Client: How does a binder cover a long, greasy stretch of helices while accommodating the acids and arginines scattered along it? That is the problem at this site on a DUF47 domain-containing protein from an Acidobacteriota bacterium.

The target is: MKEVEHKCDFLTHEIIQRLNRTFVTPLDREDIHALARSLDDVMDAIDASATLVRLYRLESVRFGARELARIITACTDQVRLALGGIEQRKGVATHAIEINRLENEADRTHQQAVSRLFDDERDPSVVMKWKEALDFLEDATDRCEDVANVLEGVMVKHG

The starting minibinder is: MLEILLEAARAIARAAEFLELEYGGDGDSDSARREVRDLSRRARVVFRAIRRILREERRARRRRR

A model of the two together, with the target as the first chain:
């Protein structure tokens, strides 16, 4: 009786260890909630940025806005790839690092675009409209960094 | 659940591509904006479903305790 019980306990632990080593993606409920929240924030920022084009009738593309949009595409691609790699623990940290690099690039691009906007545009209402658009575009990359931070926490927690 | 999050991430990536077209200056920006809005609606449904599943799971866990 006791010997059989010890064998079952040992085998159970061995199976659990192999499953954890082999299938390394037990996202707990807090991780899922954090990912869902941060992903929703990214989509909200993208939707807001697209809405401003119609709302403000932004007909001419300003220097910097196109580049920020390109960076958002690159960031969201990295988010998708990172999530795709969670189960196999493949590349998640690398993708998170690239998201952080892209966010830094967006921050620099945004600063240059805002500076140029204030230097080159004399109509205050046009300045206000484009400033808000540039801010929302940059915010989308900040939201992608939030996702990267959640993913980094997941990788540390589940190790 | 991870599959649901990955579908949301794919929708976000697609929406970003349409956003880039919209801020690219040429072509049909009304079409790109409509696609972003449609993807946003679909993502919102996904996030509501996630929240509902998590709420129901918490209630089930409390009953088992």
């Amino acid at each position: 009786m006791k010997e059989v019980e010890h064998k079952c306990d040992f085998l159970t632990h061995e199976i659990i260890q192999r499953l954890n080593r082999t299938f390394v993606t037990p996202l707990d409920r807090e991780d899922i909630h954090a990912l869902a929240r941060s992903l929703d924030d990214v989509m909200d920022a993208i939707d807001a940025s697209a809405t401003l084009v119609r709302l403000y009738r932004l007909e001419s593309v300003r220097f910097g806005a196109r580049e920020l949009a390109r960076i958002i595409t690159a960031c969201t691609d990295q988010v998708r790839l990172a999530l795709g790699g969670i189960e196999q623990r493949k590349g998640v940290a690398t993708h998170a690092i690239e998201i952080n690099r892209l966010e830094n690039e967006a921050d620099r691009t945004h600063q240059q675009a805002v500076s140029r906007l204030f230097d080159d545009e004399r109509d205050p209402s046009v300045v206000m409209k484009w400033k808000e658009a540039l801010d929302f575009l940059e915010d989308a990359t900040d939201r992608c960094e939030d996702v990267a931070n959640v993913l980094e926490g997941v990788m540390v927690k589940h190790g | 659940m991870l599959e649901i999050l990955l579908e949301a991430a794919r929708a976000i990536a697609r929406a970003a591509e349409f956003l880039e077209l919209e801020y690219g200056g040429d072509g049909d920006s009304d079409s790109a904006r409509r696609e972003v809005r449609d993807l946003s609606r679909r993502a919102r449904v996904v996030f509501r479903a996630i929240r509902r599943i998590l709420r129901e799971e918490r209630r089930a866990r409390r009953r088992r305790r």

Consultant: The binder lays two helices along the site. Every structure and binding outcome here comes from a computational prediction, not a measurement. Each variant is made from and compared with the reference, the best design so far.

Client: What about Leu19 to Tyr, Glu20 to His and Glu57 to Asp in the binder?

Consultant: Leu19 nestles among target Ile46, Ser49, Ala50 and Leu137, Glu20 hydrogen-bonds to target Thr73, and Glu57 pairs with target Arg29. Predicted binding is much weaker, with no reliable placement of the binder. Tyrosine may crowd the leucine's space, but any of the mutations could be responsible.

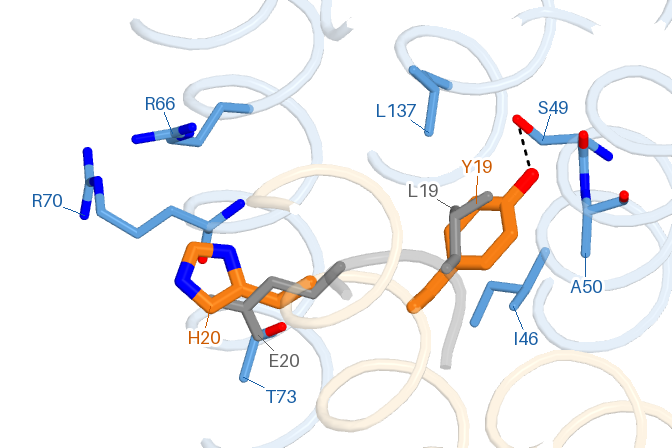
Leu19 to Tyr and Glu20 to His, with old side chains gray, new ones orange, and target residues including Ile46, Thr73 and Leu137 blue. Dashes in these pictures mark polar contacts in a single prediction; a bond that most other predictions lack is treated as absent in the text.

Client: And Leu6 to Ile?

Consultant: Leu6 rests against target Leu83 and Gly84. Predicted binding is essentially unchanged. Isoleucine covers the same residues, so either branching pattern seems to fit. A tie leaves the reference as it is.

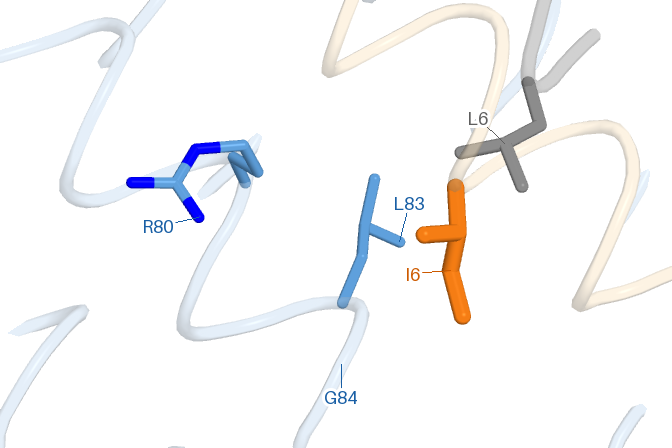
Leu6 to Ile beside target Arg80, Leu83 and Gly84.

Client: How about Arg10 to Leu, Tyr23 to Gly and Phe47 to Tyr?

Consultant: Arg10 touches target Arg80, Tyr23 sits among target Val53, Ala65, Trp130 and Leu137, and Phe47 covers target Ala36, Leu39 and Asp40. The set is predicted to destabilize the complex severely, and no dependable pose emerges. Removing the Tyr23 ring is a plausible cause, though it is not isolated here.

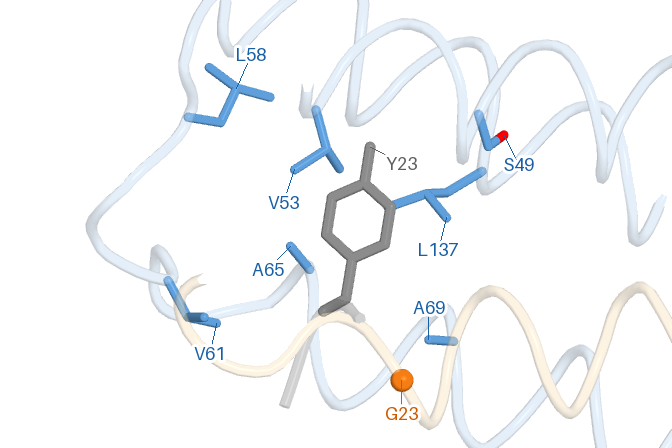
Tyr23 to Gly with target Ser49, Val53, Ala65 and Leu137.

Client: What does Arg51 to Asp do?

Consultant: Arg51 lies near target Arg37, another positive charge. Predicted binding stays about level. Aspartate only grazes target His33, so removing that repulsion appears to offer little by itself.

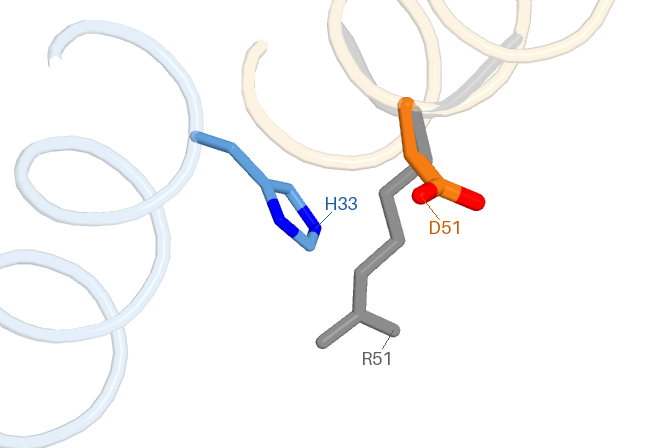
Arg51 to Asp near target His33.

Client: And Leu5 to Phe, Leu19 to Phe and Phe47 to Thr?

Consultant: Leu5 meets target Leu35 and Ala36, next to the patch under Phe47, while Leu19 sits by target Ile46 and Leu137. These mutations are predicted to weaken binding greatly. The binder's placement is uncertain, so contacts cannot explain it. Rings may be too bulky for the leucine sites, or threonine too small and polar to replace phenylalanine.

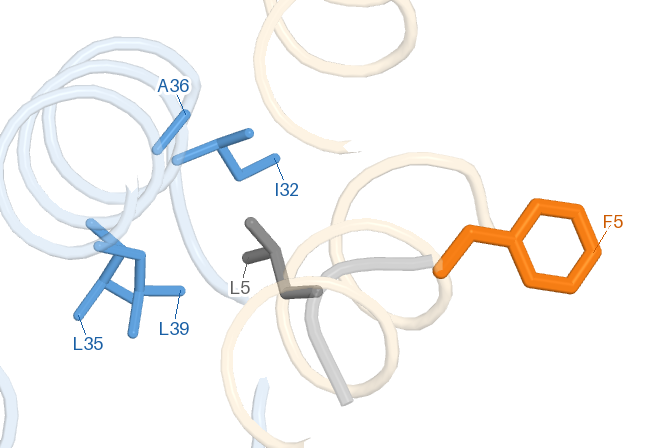
Leu5 to Phe with target Ile32, Leu35, Ala36 and Leu39.

Client: What about Tyr23 to Glu?

Consultant: Besides filling its nonpolar pocket, Tyr23 hydrogen-bonds to the backbone of target Ser49. Predicted binding is far weaker. Glutamate loses those interactions and merely brushes target Val61 and Arg66. This single mutation shows that the position matters, probably because a carboxylate is costly to bury and cannot replace the ring's broad surface.

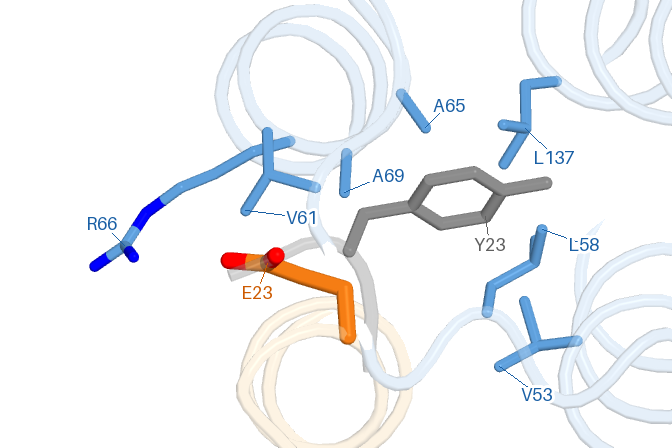
Tyr23 to Glu with target Val53, Val61, Arg66 and Leu137.

Client: And Arg33 to Tyr?

Consultant: Arg33 leans on target Ala50 and Arg54, bringing like charges together. The mutation is predicted to strengthen binding, and this variant becomes the reference. Tyrosine keeps those neighbors and adds target Thr51, likely preserving coverage without the repulsion. Elsewhere, binder Arg37 and Arg51 gain salt bridges to target Asp47 and Asp40, respectively.

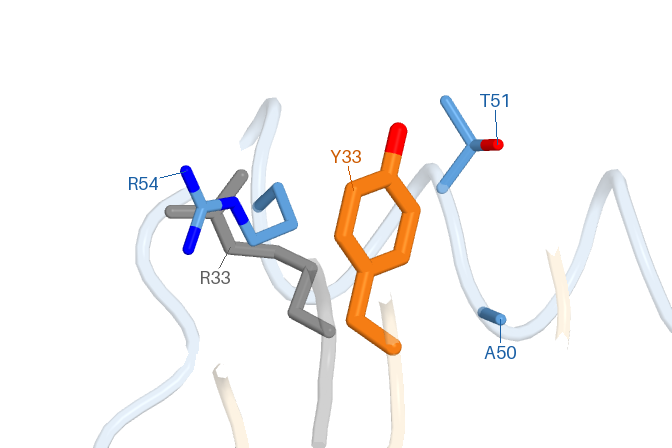
Arg33 to Tyr beside target Ala50, Thr51 and Arg54.

Client: How does Ala13 to Asp fare?

Consultant: Ala13 touches target Thr76. Predicted binding hardly moves. Aspartate hydrogen-bonds to that threonine and pairs with target Arg80, but also approaches target Asp77. Repulsion and the cost of shedding water may cancel the gains.

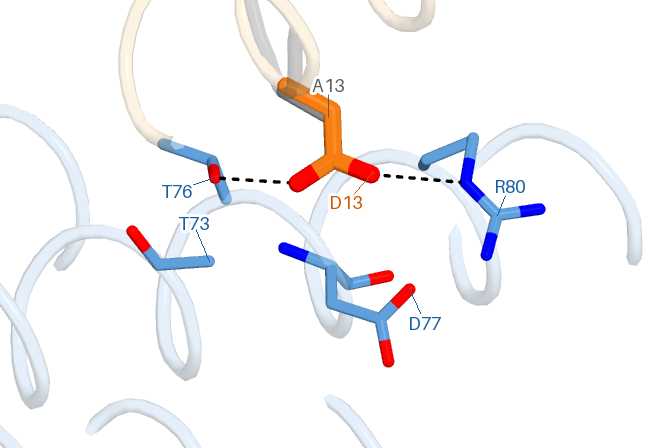
Ala13 to Asp with target Thr76, Asp77 and Arg80.

Client: What about Glu20 to Asp, Gly24 to Ile and Ile50 to Tyr?

Consultant: Glu20 hydrogen-bonds to target Thr73, the Gly24 backbone bonds to target Arg66, and Ile50 contacts target Leu19 and Ala36. Together they are predicted to diminish binding sharply. Those hydrogen bonds disappear, and Tyr50 lies against target Ile32 and Ala36. Aspartate may be too short and the other replacements too bulky, but their effects cannot be separated.

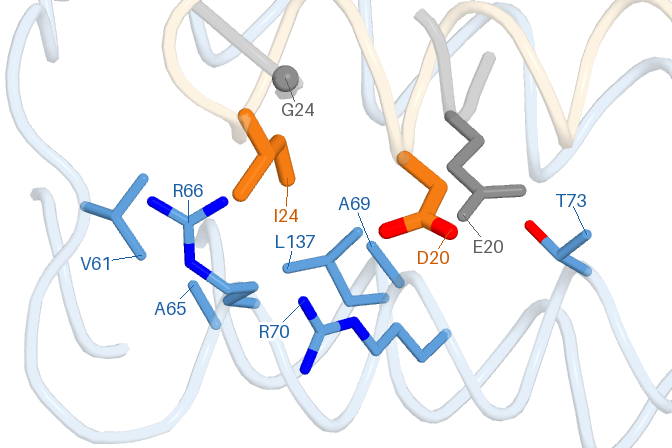
Glu20 to Asp and Gly24 to Ile near target Arg66, Ala69, Arg70 and Thr73.

Client: And Met1 to Ile, Ala43 to Met and Arg44 to Lys?

Consultant: Met1 reaches target Leu19, Thr22, Phe23 and Ile32, Ala43 faces target Met43, and Arg44 bridges target Asp44 and Asp47. Predicted binding is weaker. Ile1 retains only target Ile32, the new methionine still meets target Met43, and lysine pairs with target Asp40 and Asp44. Reduced coverage at the binder's tip may contribute.

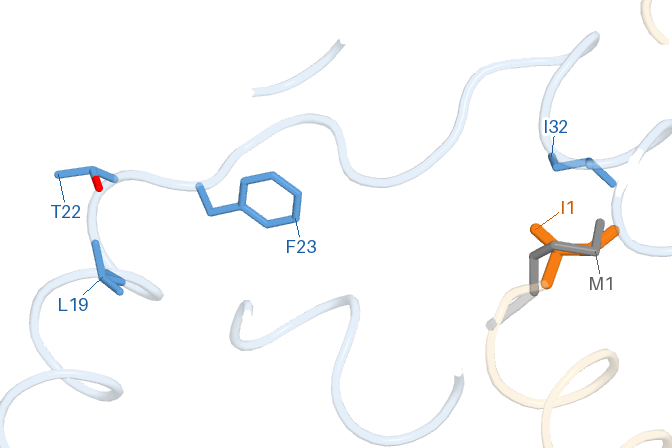
Met1 to Ile with target Leu19, Thr22, Phe23 and Ile32.

Client: What does Ile4 to Val do?

Consultant: Ile4 lies against target Arg18 and Leu19. Predicted binding is comparable. The shorter valine makes no lasting contact, suggesting that this edge contributes little.

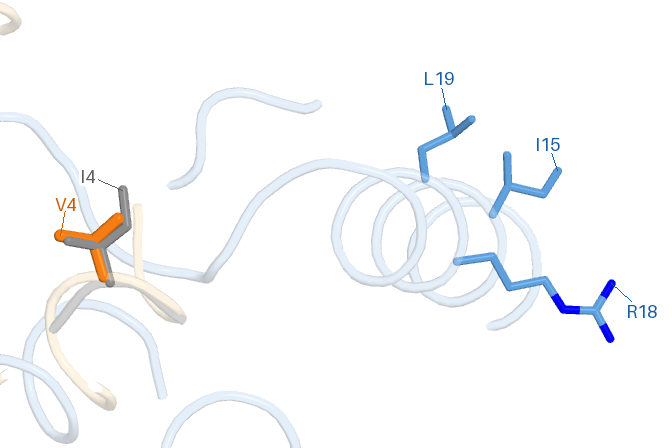
Ile4 to Val near target Ile15, Arg18 and Leu19.

Client: And Ile50 to Ala?

Consultant: Ile50 spans target Leu19 and Ala36. Trimming it is predicted to destabilize the complex. Alanine has no stable contact with the target, and binder Met1 and Ile4 also lose contacts. Nonpolar bulk here probably helps seat this end of the binder.

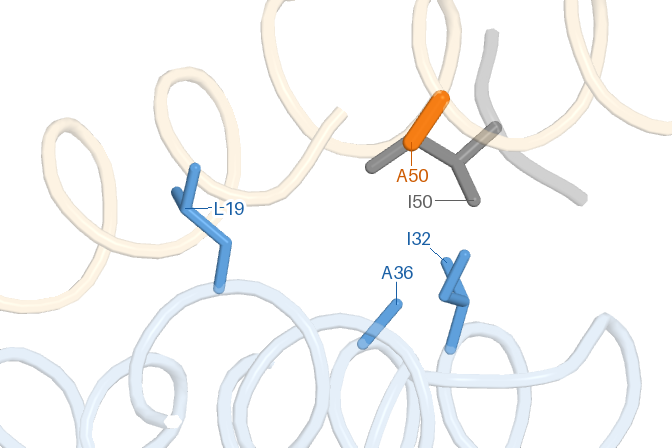
Ile50 to Ala with target Leu19, Ile32 and Ala36.

Client: How about Glu3 to Ile?

Consultant: Glu3 forms a salt bridge with target Arg18. Predicted binding holds steady. Isoleucine only skims that arginine, and binder Glu7 loses its bridge to it as well. Water may compete well enough to make these pairs dispensable.

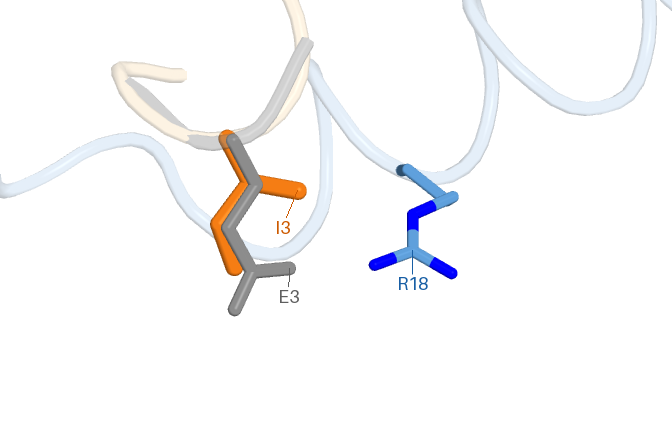
Glu3 to Ile beside target Arg18.

Client: And Arg37 to Met?

Consultant: Arg37 lies along target Asp47 and pairs with its charge. There is little change in predicted binding. Methionine keeps the contact without the bridge, while binder Ser40 gains a hydrogen bond to the same aspartate, perhaps compensating.

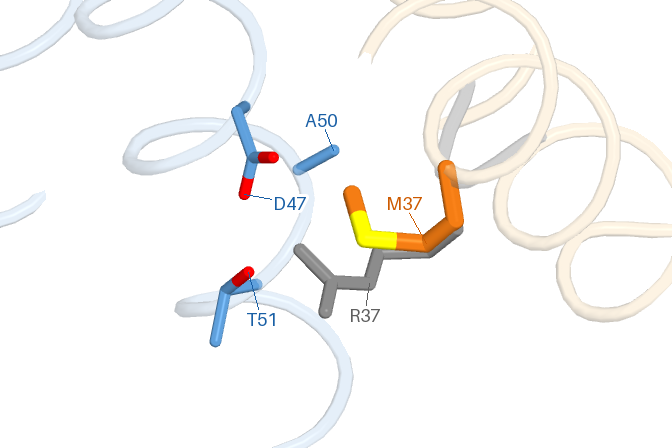
Arg37 to Met with target Asp47, Ala50 and Thr51.

Client: What about Met1 to Pro, Ala15 to Gly and Leu54 to Ala?

Consultant: Met1 and Leu54 both reach target Phe23 and Ile32, among others, and Ala15 touches target Met43. The combination is predicted to weaken binding substantially. Pro1 keeps only target Ile32, Ala54 keeps only target His33, and Gly15 scarcely reaches target Ile46. Lost nonpolar surface and glycine's tendency to loosen helices could both matter.

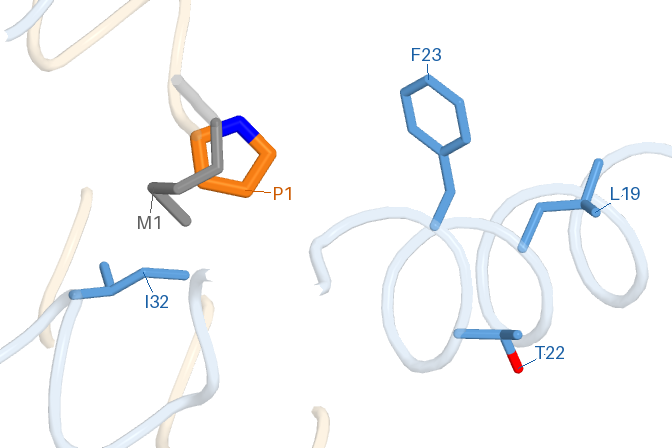
Met1 to Pro with target Leu19, Thr22, Phe23 and Ile32.

Client: And Leu2 to Ser, Leu54 to Phe and Glu57 to Asp?

Consultant: Leu2 touches target Ile86, Leu54 contacts target Phe23, Arg29, Ile32 and His33, and Glu57 pairs with that arginine. Predicted binding is about the same. Serine hydrogen-bonds to target Glu87, phenylalanine covers target Arg29, Glu30 and His33, and aspartate loses the salt bridge. Gains may offset losses, or each may be small.

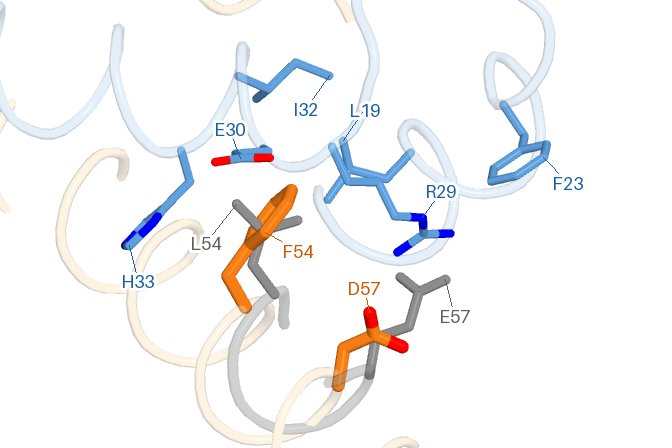
Leu54 to Phe and Glu57 to Asp near target Arg29, Glu30 and His33.

Client: How about Glu22 to Met, Phe47 to Leu and Arg51 to Asp?

Consultant: Glu22 lies on target Ala50 and Val53, Phe47 covers target Ala36, Leu39 and Asp40, and Arg51 pairs with that aspartate. The set is predicted to boost binding, and this variant becomes the reference. Met22 and Leu47 keep their predecessors' neighbors, Asp51 hydrogen-bonds to target His33 and touches target Arg37, and binder Arg48 now pairs with target Asp40. Methionine plausibly suits its nonpolar patch better than glutamate, but no mutation can be credited alone. Arg51 to Asp by itself is neutral in the starting design.

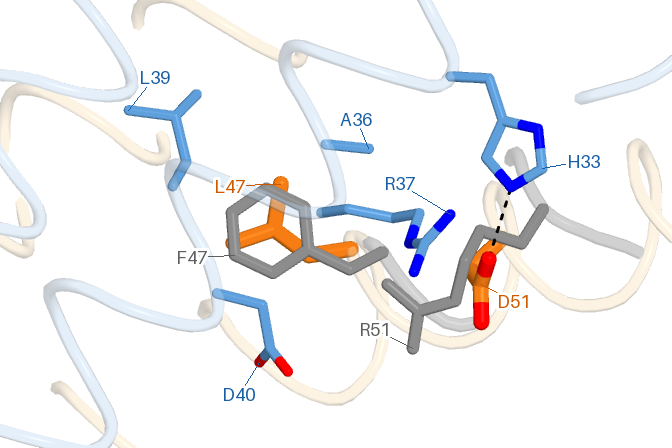
Phe47 to Leu and Arg51 to Asp with target His33, Ala36, Arg37, Leu39 and Asp40.

Client: What does Ala13 to Asp do in this reference?

Consultant: Ala13 still rests on target Thr76. Predicted binding is again essentially unchanged. Aspartate bonds to target Thr76 and Arg80 while sitting near target Asp77, so the same trade-off seems to apply.

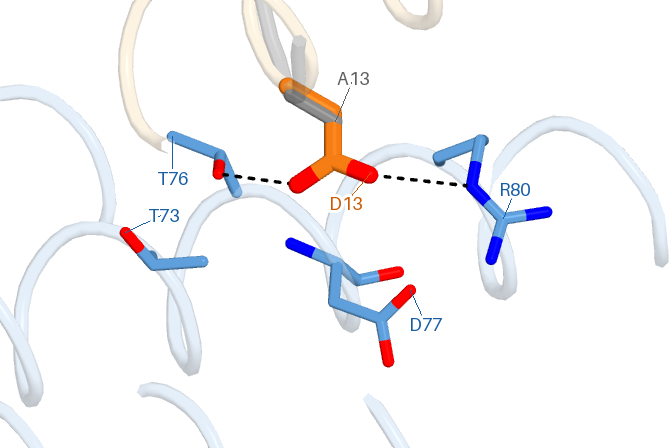
Ala13 to Asp beside target Thr73, Thr76, Asp77 and Arg80.

Client: Which design comes out best overall?

Consultant: The one carrying Glu22 to Met, Arg33 to Tyr, Phe47 to Leu and Arg51 to Asp. Its predicted binding is much stronger than that of the starting design, and its interface is modelled with confidence.

Its sequence is: MLEILLEAARAIARAAEFLELMYGGDGDSDSAYREVRDLSRRARVVLRAIDRILREERRARRRRR

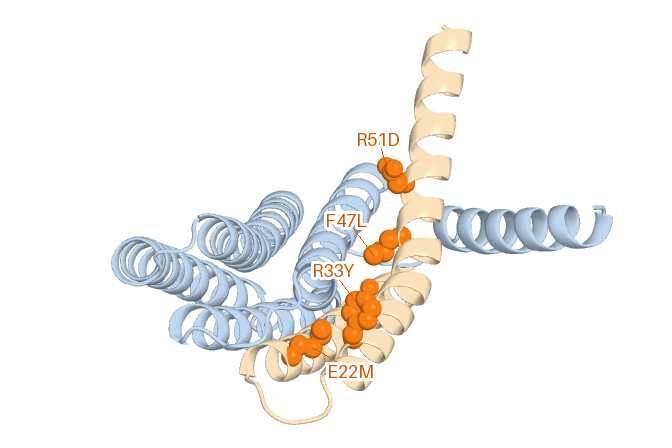
The whole final complex, with the target pale blue, the binder pale orange and side chains that differ from the start as orange spheres.

Client: So what does this target want from a binder?

Consultant: The predictions favor a continuous, well-fitted nonpolar face. The clearest evidence supports binder Tyr23 in the pocket by target Trp130 and Leu137, a sizeable nonpolar residue such as Ile50 over target Ala36, and tyrosine rather than arginine at position 33, beside target Arg54. Met22, Leu47 and Asp51 are favored as a group. Combined mutations suggest, less firmly, keeping binder Met1, Leu5, Ala15, Leu19, Glu20 and Gly24, with a large nonpolar side chain at 54.

The predictions argue against an acid at binder position 23, shrinking position 50, and possibly aromatic rings at 19. Salt bridges at binder positions 3, 13 and 37 come or go with little predicted effect, so nonpolar fit deserves attention before extra charge pairs.